# Substitutions in a minibinder against a VOC domain-containing protein

The target is a VOC domain-containing protein: MNNVINWFEIPVADMDRAVAFYEPVMQVSLRRETMDCAELAVFPHQDPAPGGALAKFEGIAPSAQGAIIYLHTDHLAATLERVASAGGACVFGPLTLPNDIGTIALFTDSEGNRVGLHQPA

The starting binder: SDNISYADRIFFERMLQMILIQLKKLKGGGKKKRKKLKKKAKKFFRKKIKNKSFLKFILKQLQ

Predicted structure:
């Protein structure tokens, strides 16, 4: 196993708002799990790919200056249109990378996080 | 099936971690609140985890 990431989390301040943003943007259904003050909304996943979630918990907060998670899309331009429709904004790209790596962009989500998108070639 | 994916194991372990952090914050100031949170947590995991050996592992951490 050479992968460094086993699990990712995108911090959220308002889980209802974040789910309403990410479900149409990524065209997925998130599995919401809540236990007292801990809330996770889990992205669809299939082994061996890493899984991840939107997370709301005391001590984590959205940030435009934190680590950047790049989410997969087959249709970057259409995904960015859905970002805009859901109230986010593209803040970098689209930029097509050399050597058939694909196209990337960055957007601001409903919570203020800076998140990446990657469309492989 | 009773098989649990790698990602689901990490999800449940993360949820457990969040609960243990809260239990630690309640230490010394709320024995009743700590007991109530433990009871809620055990109920949550028993409902959601079908794999018996993994459930046993999770519940042991809440003792």
């Amino acid at each position: 196993m050479n992968n460094v990431i086993n699990w990712f989390e995108i911090p959220v301040a308002d889980m209802d708002r974040a789910v309403a943003f990410y479900e149409p943007v990524m065209q997925v259904s998130l599995r919401r799990e809540t236990m007292d003050c801990a809330e996770l909304a889990v992205f669809p996943h299939q082994d061996p790919a890493p899984g991840g979630a939107l997370a709301k918990f005391e001590g984590i907060a959205p940030s435009a200056q934190g680590a950047i998670i790049y989410l997969h899309t087959d249709h970057l331009a259409a995904t960015l249109e859905r970002v805009a429709s859901a109230g986010g904004a593209c803040v970098f790209g689209p930029l097509t990378l050399p050597n058939d790596i694909g196209t990337i962009a960055l957007f601001t989500d409903s919570e203020g996080n800076r998140v990446g998108l990657h469309q492989p070639a | 099936s009773d098989n649990i994916s790698y990602a689901d194991r990490i999800f449940f372990e993360r949820m457990l971690q969040m609960i243990l952090i809260q239990l630690k914050k309640l230490k010394g100031g709320g024995k009743k609140k700590r007991k109530k949170l433990k009871k809620k947590a055990k109920k949550f995991f028993r409902k959601k985890i079908k794999n018996k050996s993994f459930l046993k592992f999770i519940l042991k951490q809440l003792q």

All structures and binding outcomes here are computed predictions, not measurements from an assay.

## F44W

Binder Phe44, in helix 2, rests against target Met35. Introduced into the binder, F44W gives an improved predicted affinity. The tryptophan keeps that contact, reaches target Glu33 and hydrogen bonds to the backbone of target Thr34. Its indole probably suits this strand because it offers a broader surface and an NH donor that phenylalanine lacks. This mutant becomes the working design.

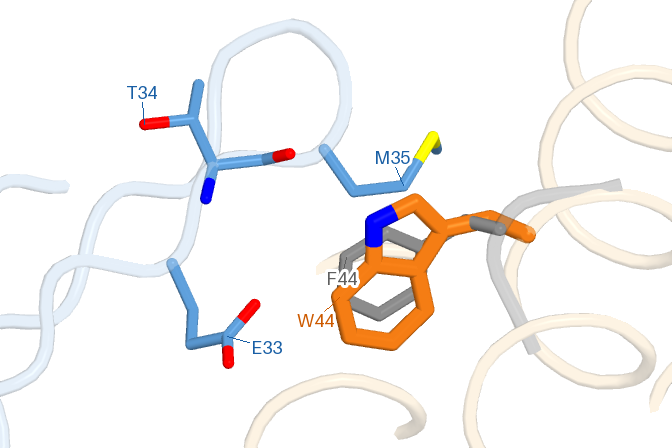
F44W beside target Glu33, Thr34 and Met35, with the old side chain gray, the new one orange and target residues blue. Throughout, dashed lines are the polar contacts of just the one model drawn; the text goes by what most predictions agree on, which may be fewer bonds.

## D8E/I10V/Q22Y/K40Y

Binder Asp8 pairs with target Arg31 and hydrogen bonds to target His45. Binder Ile10 touches target Trp7, binder Gln22 target Cys37, and binder Lys40 target Met35 and Asp36. The computed call on D8E/I10V/Q22Y/K40Y: far worse. The new residues keep most partners, but the salt bridge to target Asp36 disappears, along with binder Leu37's packing and binder Trp44's hydrogen bond. A loosened helix 2 may be responsible, though no single substitution can be blamed.

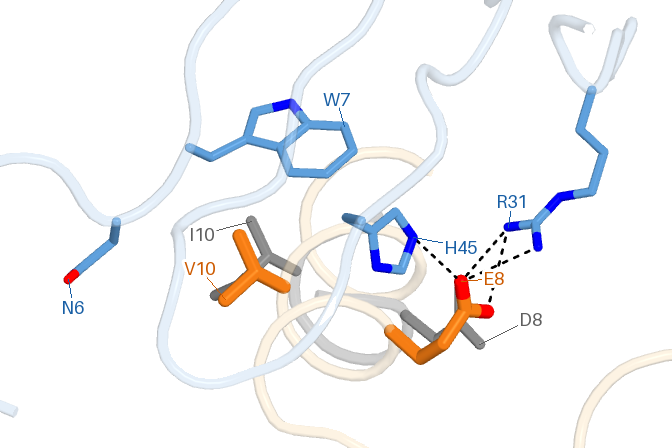
D8E and I10V with target Asn6, Trp7, Arg31 and His45.

## I58V

Binder Ile58, in helix 3, has no lasting contact with the target. Should I58V be made, recognition of the target is predicted to continue essentially unaltered. Valine makes no steady contact either, so the missing methyl group probably matters little. The working design keeps isoleucine.

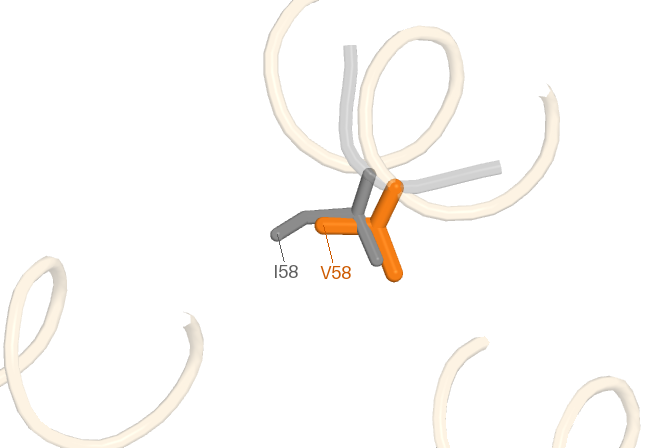
I58V, with no target residue near enough to draw.

## Q22K/W44Y

Binder Gln22 touches target Cys37, while binder Trp44 lies along target Glu33 to Met35. Introduced together, Q22K/W44Y compromise the modelled affinity. Lysine still meets target Cys37. Tyrosine keeps target Met35 and hydrogen bonds to target Glu33, but loses the backbone bond to target Thr34. That exchange may be unfavorable, although the lysine's effect cannot be separated from it.

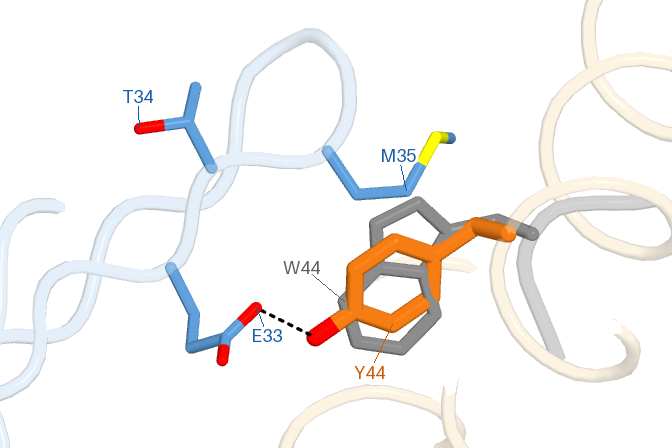
W44Y beside target Glu33, Thr34 and Met35.

## I19Y

Binder Ile19, in helix 1, leans on target Met35. For I19Y, the predicted verdict is far worse. Tyrosine reaches the same methionine, but binder Lys40 loses it, and binder Met18 parts from target Leu40. The ring seems too bulky for a spot where both helices converge on one target side chain.

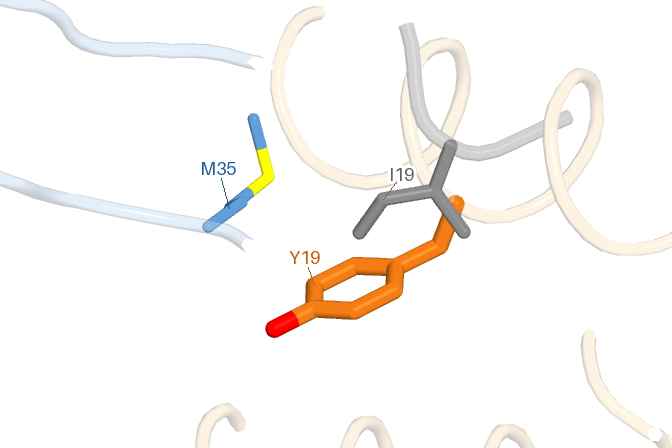
I19Y next to target Met35.

## D8S/I21V/K25Q/W44Q

Binder Asp8 and Lys25 form salt bridges with target Arg31 and Glu58, respectively; binder Ile21 touches target Phe57, and binder Trp44 covers target Glu33 to Met35. Should D8S/I21V/K25Q/W44Q be made, recognition is expected to deteriorate sharply. The binder shifts its pose. Serine hydrogen bonds to target Arg31 and Glu33, binder Val21 and Gln25 find no steady partner, and binder Gln44 retains only target Met35. Giving up charge pairs and nonpolar surface together is the likely cost.

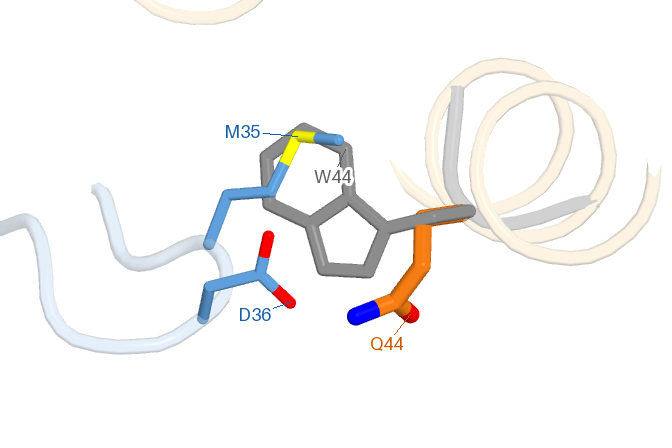
W44Q near target Met35 and Asp36, with the old binder laid onto the new pose.

## I10W

Binder Ile10, in helix 1, sits against target Trp7. Placed in the binder, I10W gives a lower predicted affinity. The new ring touches target Asn6 as well as Trp7, so the contacts do not explain the decline. Touching more of the target need not make a better design.

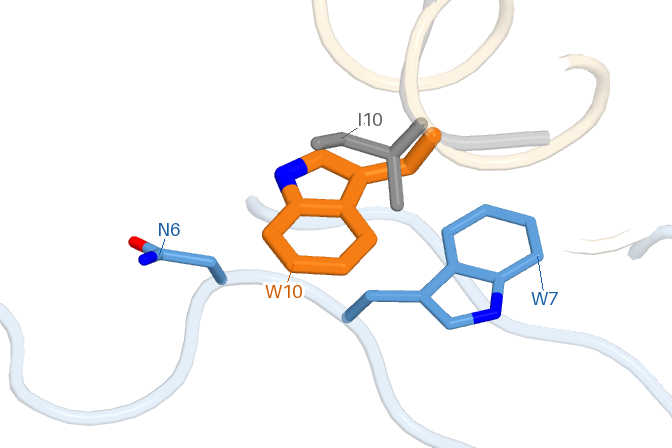
I10W with target Asn6 and Trp7.

## A7Y

Binder Ala7, early in helix 1, meets His45 in a target loop. The modelled call on A7Y: worse. Tyrosine spreads over target His45, Asp47, Ala49, Pro50 and Gly51, and hydrogen bonds to the Ala49 backbone. However, binder Tyr6 and Asp8 lose their hydrogen bonds to this loop, and binder Phe11 leaves target Trp7. The large side chain apparently gains its contacts at its neighbors' expense.

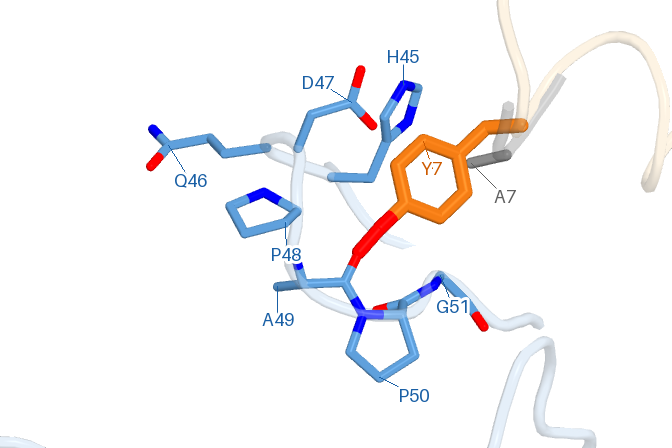
A7Y along target residues His45 to Gly51.

## A7L/F11Y

Binder Ala7 touches target His45, and one turn along, binder Phe11 lies among target Trp7, Glu33, Leu40 and Val42. With A7L/F11Y, recognition is predicted to deteriorate. Leucine adds target Gly51 and tyrosine adds hydrogen bonds to target Arg31 and Glu33, while binder Tyr6 loses target Asn6. Crowding at the loop or the cost of burying a hydroxyl could outweigh the gains.

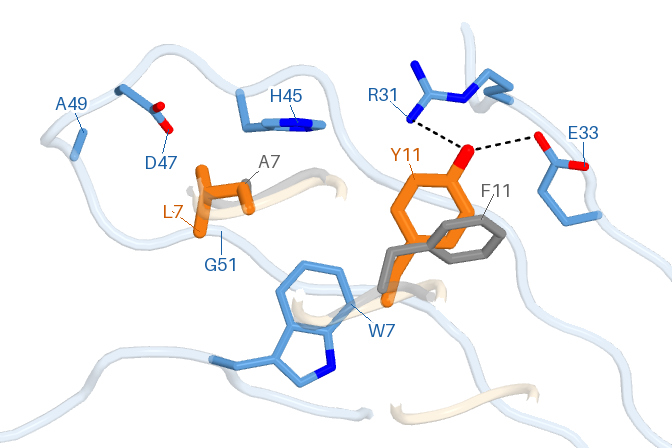
F11Y and A7L amid target residues including Trp7, Arg31, Glu33, His45 and Gly51.

## A7R/I10L/L37E/A41L

Binder Ala7, Ile10 and Leu37 touch target His45, Trp7 and Asp36, respectively, and binder Ala41 grazes target Met35. Introduced into the binder, A7R/I10L/L37E/A41L severely compromises the computed affinity. No reliable pose emerges, so new contacts cannot be assigned. Plausible liabilities include enlarging both alanines and placing a glutamate beside the negatively charged target Asp36.

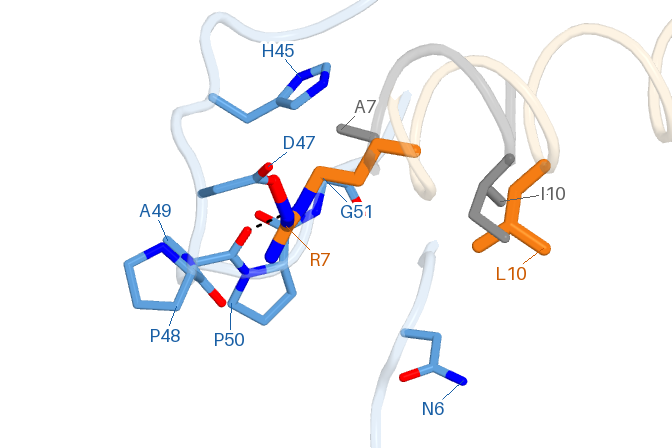
A7R and I10L with target residues including Asn6, His45 and Asp47.

## A41F

Binder Ala41, in helix 2, only just reaches target Met35. The prediction for A41F: far worse. Phenylalanine does settle against that methionine, but binder Leu37 and Lys40 lose their packing and binder Trp44 its backbone hydrogen bond. The ring probably acts as a wedge between helix 2 and the target.

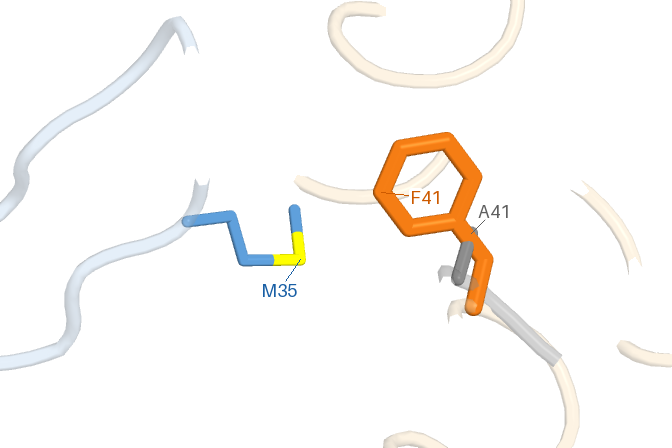
A41F next to target Met35.

## S5Y/I10F/K40Y/W44V

Binder Ser5, in a loop, brushes target His45 and Asp47, and binder Ile10 meets target Trp7. Binder Lys40 and Trp44 together hold target Glu33 to Asp36. Should S5Y/I10F/K40Y/W44V be made, modelled recognition deteriorates greatly. The binder cannot be placed with confidence. Removing both the lysine's charge and the indole may undo the grip of helix 2, though the other substitutions could contribute.

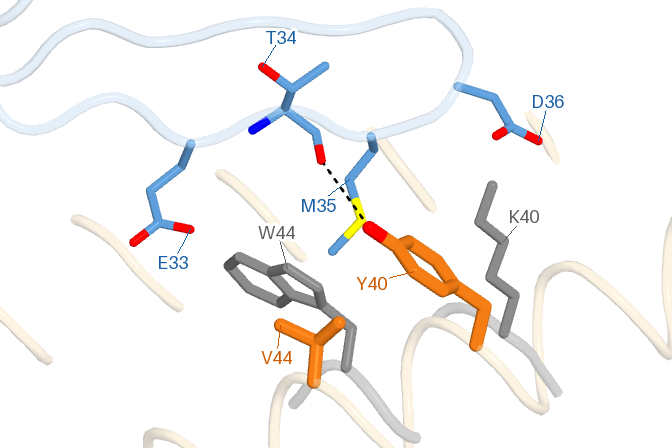
K40Y and W44V with target Glu33, Thr34, Met35 and Asp36.

## D8Q/I10F/R14S/M18F

Along helix 1, binder Asp8 and Arg14 pair with target Arg31 and Glu9. Binder Ile10 touches target Trp7, and binder Met18 nestles among target Ala38, Leu40 and Phe57. Built into the binder, D8Q/I10F/R14S/M18F gives a much poorer predicted affinity. The pose is too uncertain to read. Neutral replacements cannot form the salt bridges, and the added rings may fit badly.

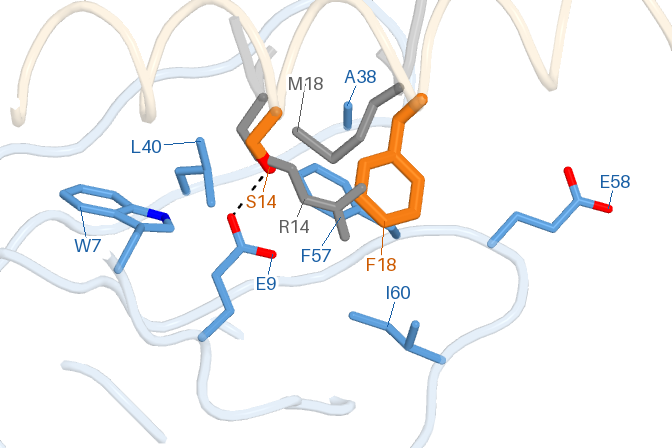
M18F and R14S with target residues including Glu9, Ala38, Leu40 and Phe57.

## A7L/M18I

Binder Ala7 contacts target His45, and binder Met18 contacts target Ala38, Leu40 and Phe57. The computed verdict on A7L/M18I: worse. Leucine extends to target Pro50 and Gly51, while isoleucine misses target Leu40. Binder Lys40 gains packing against target Asp36, but binder Tyr6, Asp8 and Ile21 lose contacts. Bulk at position 7 is again suspect, as is exchanging flexible methionine for a shorter, branched residue.

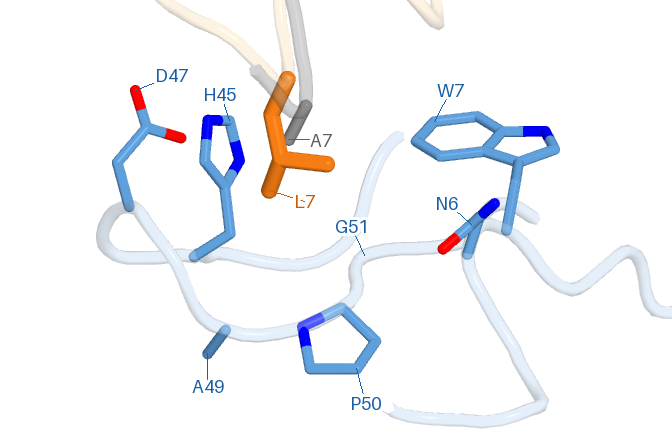
A7L among target residues including His45, Pro50 and Gly51.

## A7Y/M18L/Q22A/W44I

Binder Ala7 meets target His45, binder Met18 the patch around target Ala38, binder Gln22 target Cys37, and binder Trp44 the strand around target Thr34. Should A7Y/M18L/Q22A/W44I be made, recognition is expected to fall steeply. There is no dependable model of the complex. A7Y is already unfavorable alone, and losing the indole probably compounds the damage.

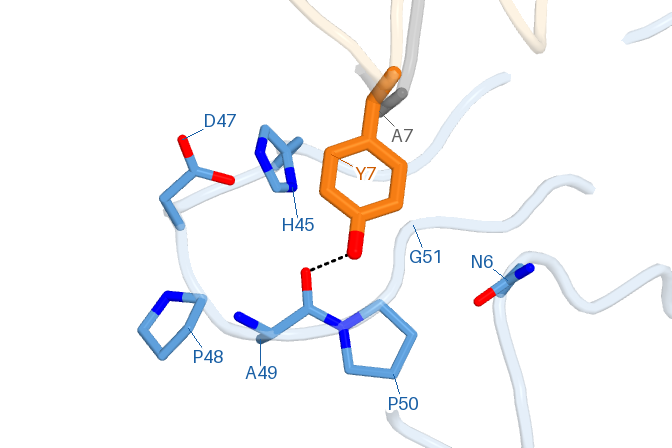
A7Y with target Asn6, His45 and Asp47 to Gly51.

## M18V/K25H/L37H/W44K

Binder Met18, Leu37 and Trp44 supply packing around target Ala38, Asp36 and Met35, respectively, while binder Lys25 pairs with target Glu58. Introducing M18V/K25H/L37H/W44K leaves the predicted affinity badly compromised. Again the binder's placement is uncertain. The mutant sheds nonpolar surface, and histidine, mostly uncharged at neutral pH, is probably a poor stand-in for lysine in a salt bridge.

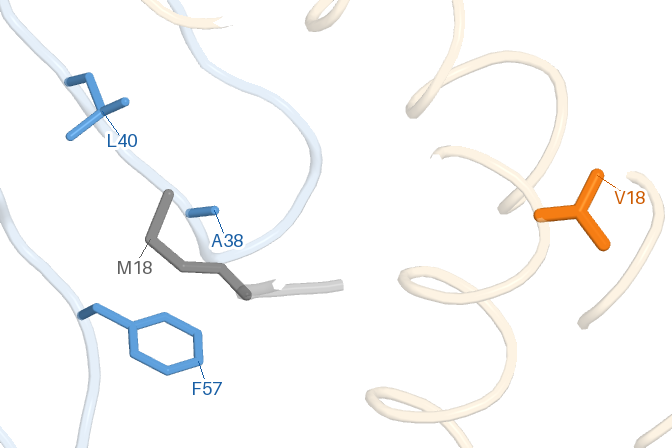
M18V near target Ala38, Leu40 and Phe57, with the mutant laid onto the earlier design's pose.

## A7G/F11A

Binder Ala7 rests on target His45, and binder Phe11 on target Trp7, Glu33, Leu40 and Val42. The modelled call on A7G/F11A: better. Glycine only skims the target, and the new alanine keeps just target Trp7. Binder Tyr6 loses target Asn6, but binder Ser5 and Asp8 make new hydrogen bonds to target His45, the latter a backbone bond, and binder Phe12 reaches target Glu33.

Smaller side chains may let this end of helix 1 settle closer, although neither substitution is tested alone. Both join F44W in the working design.

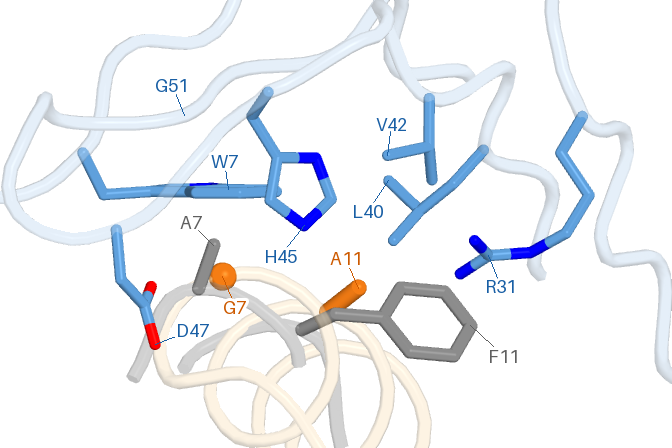
F11A and A7G with target residues including Trp7, Leu40, Val42 and His45.

## N3Y/Y6K/Q22K/K35R

Binder Asn3 and Lys35 have no steady partners. Binder Tyr6 now touches target Met1 and makes a backbone hydrogen bond to target Asp47, while binder Gln22 meets target Cys37 and Phe57. Should N3Y/Y6K/Q22K/K35R be made, recognition is predicted to improve.

Binder Tyr3 hydrogen bonds to target Asp47, and binder Lys6 lies against that aspartate while keeping the backbone bond. Binder Lys22 takes over the salt bridge to target Asp36 from binder Lys40; binder Arg35 remains unengaged. Donors and positive charge plausibly suit these acidic loops, but Q22K also appears in a losing mutant and cannot be credited alone. All four substitutions enter the working design.

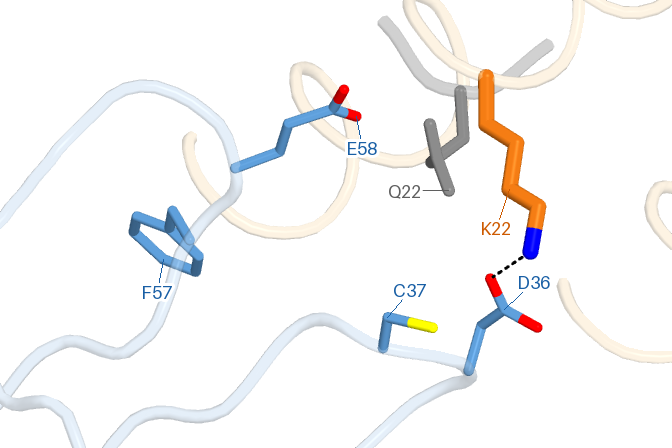
Q22K with target Asp36, Cys37, Phe57 and Glu58.

## S53E

Binder Ser53, in helix 3, makes no persistent target contact. Introduced into the binder, S53E gives a predicted affinity that is roughly conserved. Glutamate also finds no partner, presumably because this helix lies outside the interface. The working design keeps serine.

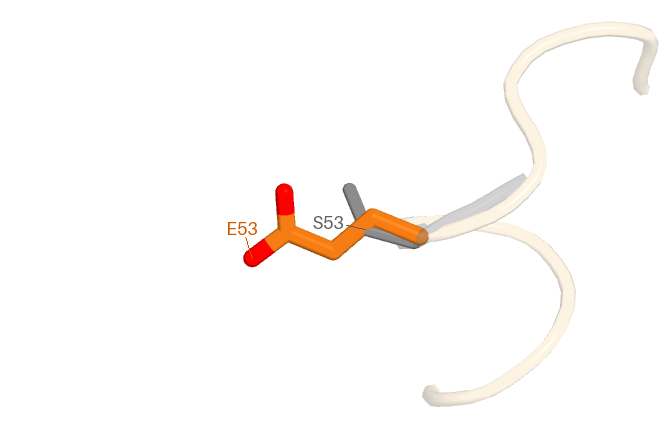
S53E, with no target residue close enough to show.

## The final design

The best design carries N3Y/Y6K/A7G/F11A/Q22K/K35R/F44W. It is predicted to bind far better than the starting binder, and its interface is modelled with confidence.

Its sequence: SDYISKGDRIAFERMLQMILIKLKKLKGGGKKKRRKLKKKAKKWFRKKIKNKSFLKFILKQLQ

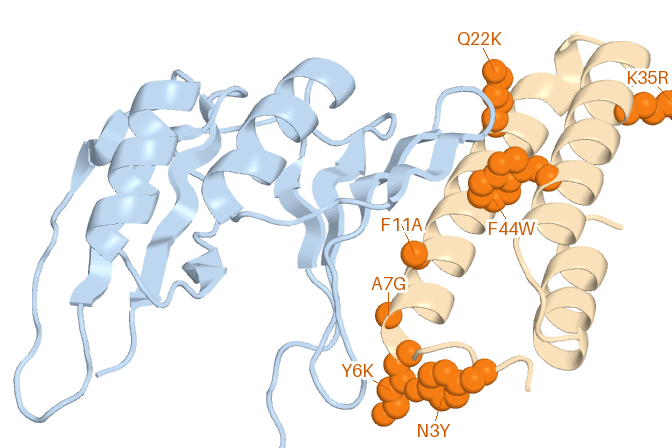
The whole final complex, with the target pale blue, the binder pale orange and side chains that differ from the start as orange spheres.

## What this target wants from a binder

The predictions favor a nonpolar center, with binder Met15, Met18 and Ile19 covering target Met35, Ala38, Leu40 and Phe57. From helix 2, binder Leu37 and Lys40 add packing on target Asp36 and Met35. Tryptophan at binder position 44, which combines packing with a hydrogen bond to the target backbone, is the only gain traced to a single substitution.

Around that center, the models favor complementary charges: binder Asp8 with target Arg31, and binder Arg14, Lys22, Lys25 and Lys48 with target Glu9, Asp36, Glu58 and Glu33, respectively. They prefer small residues at binder positions 7 and 11 as a pair, isoleucine over tryptophan at position 10 beside target Trp7, and hydrogen bonds from binder positions 3, 5 and 6 to target His45 and Asp47.

The predictions argue against bulk at binder position 7, aromatic rings at 19 and 41, and stripping several salt bridges or packing residues at once. The substitutions tried in helix 3 change little. On this surface, a larger side chain should be judged by the neighboring contacts it disturbs as well as by those it adds.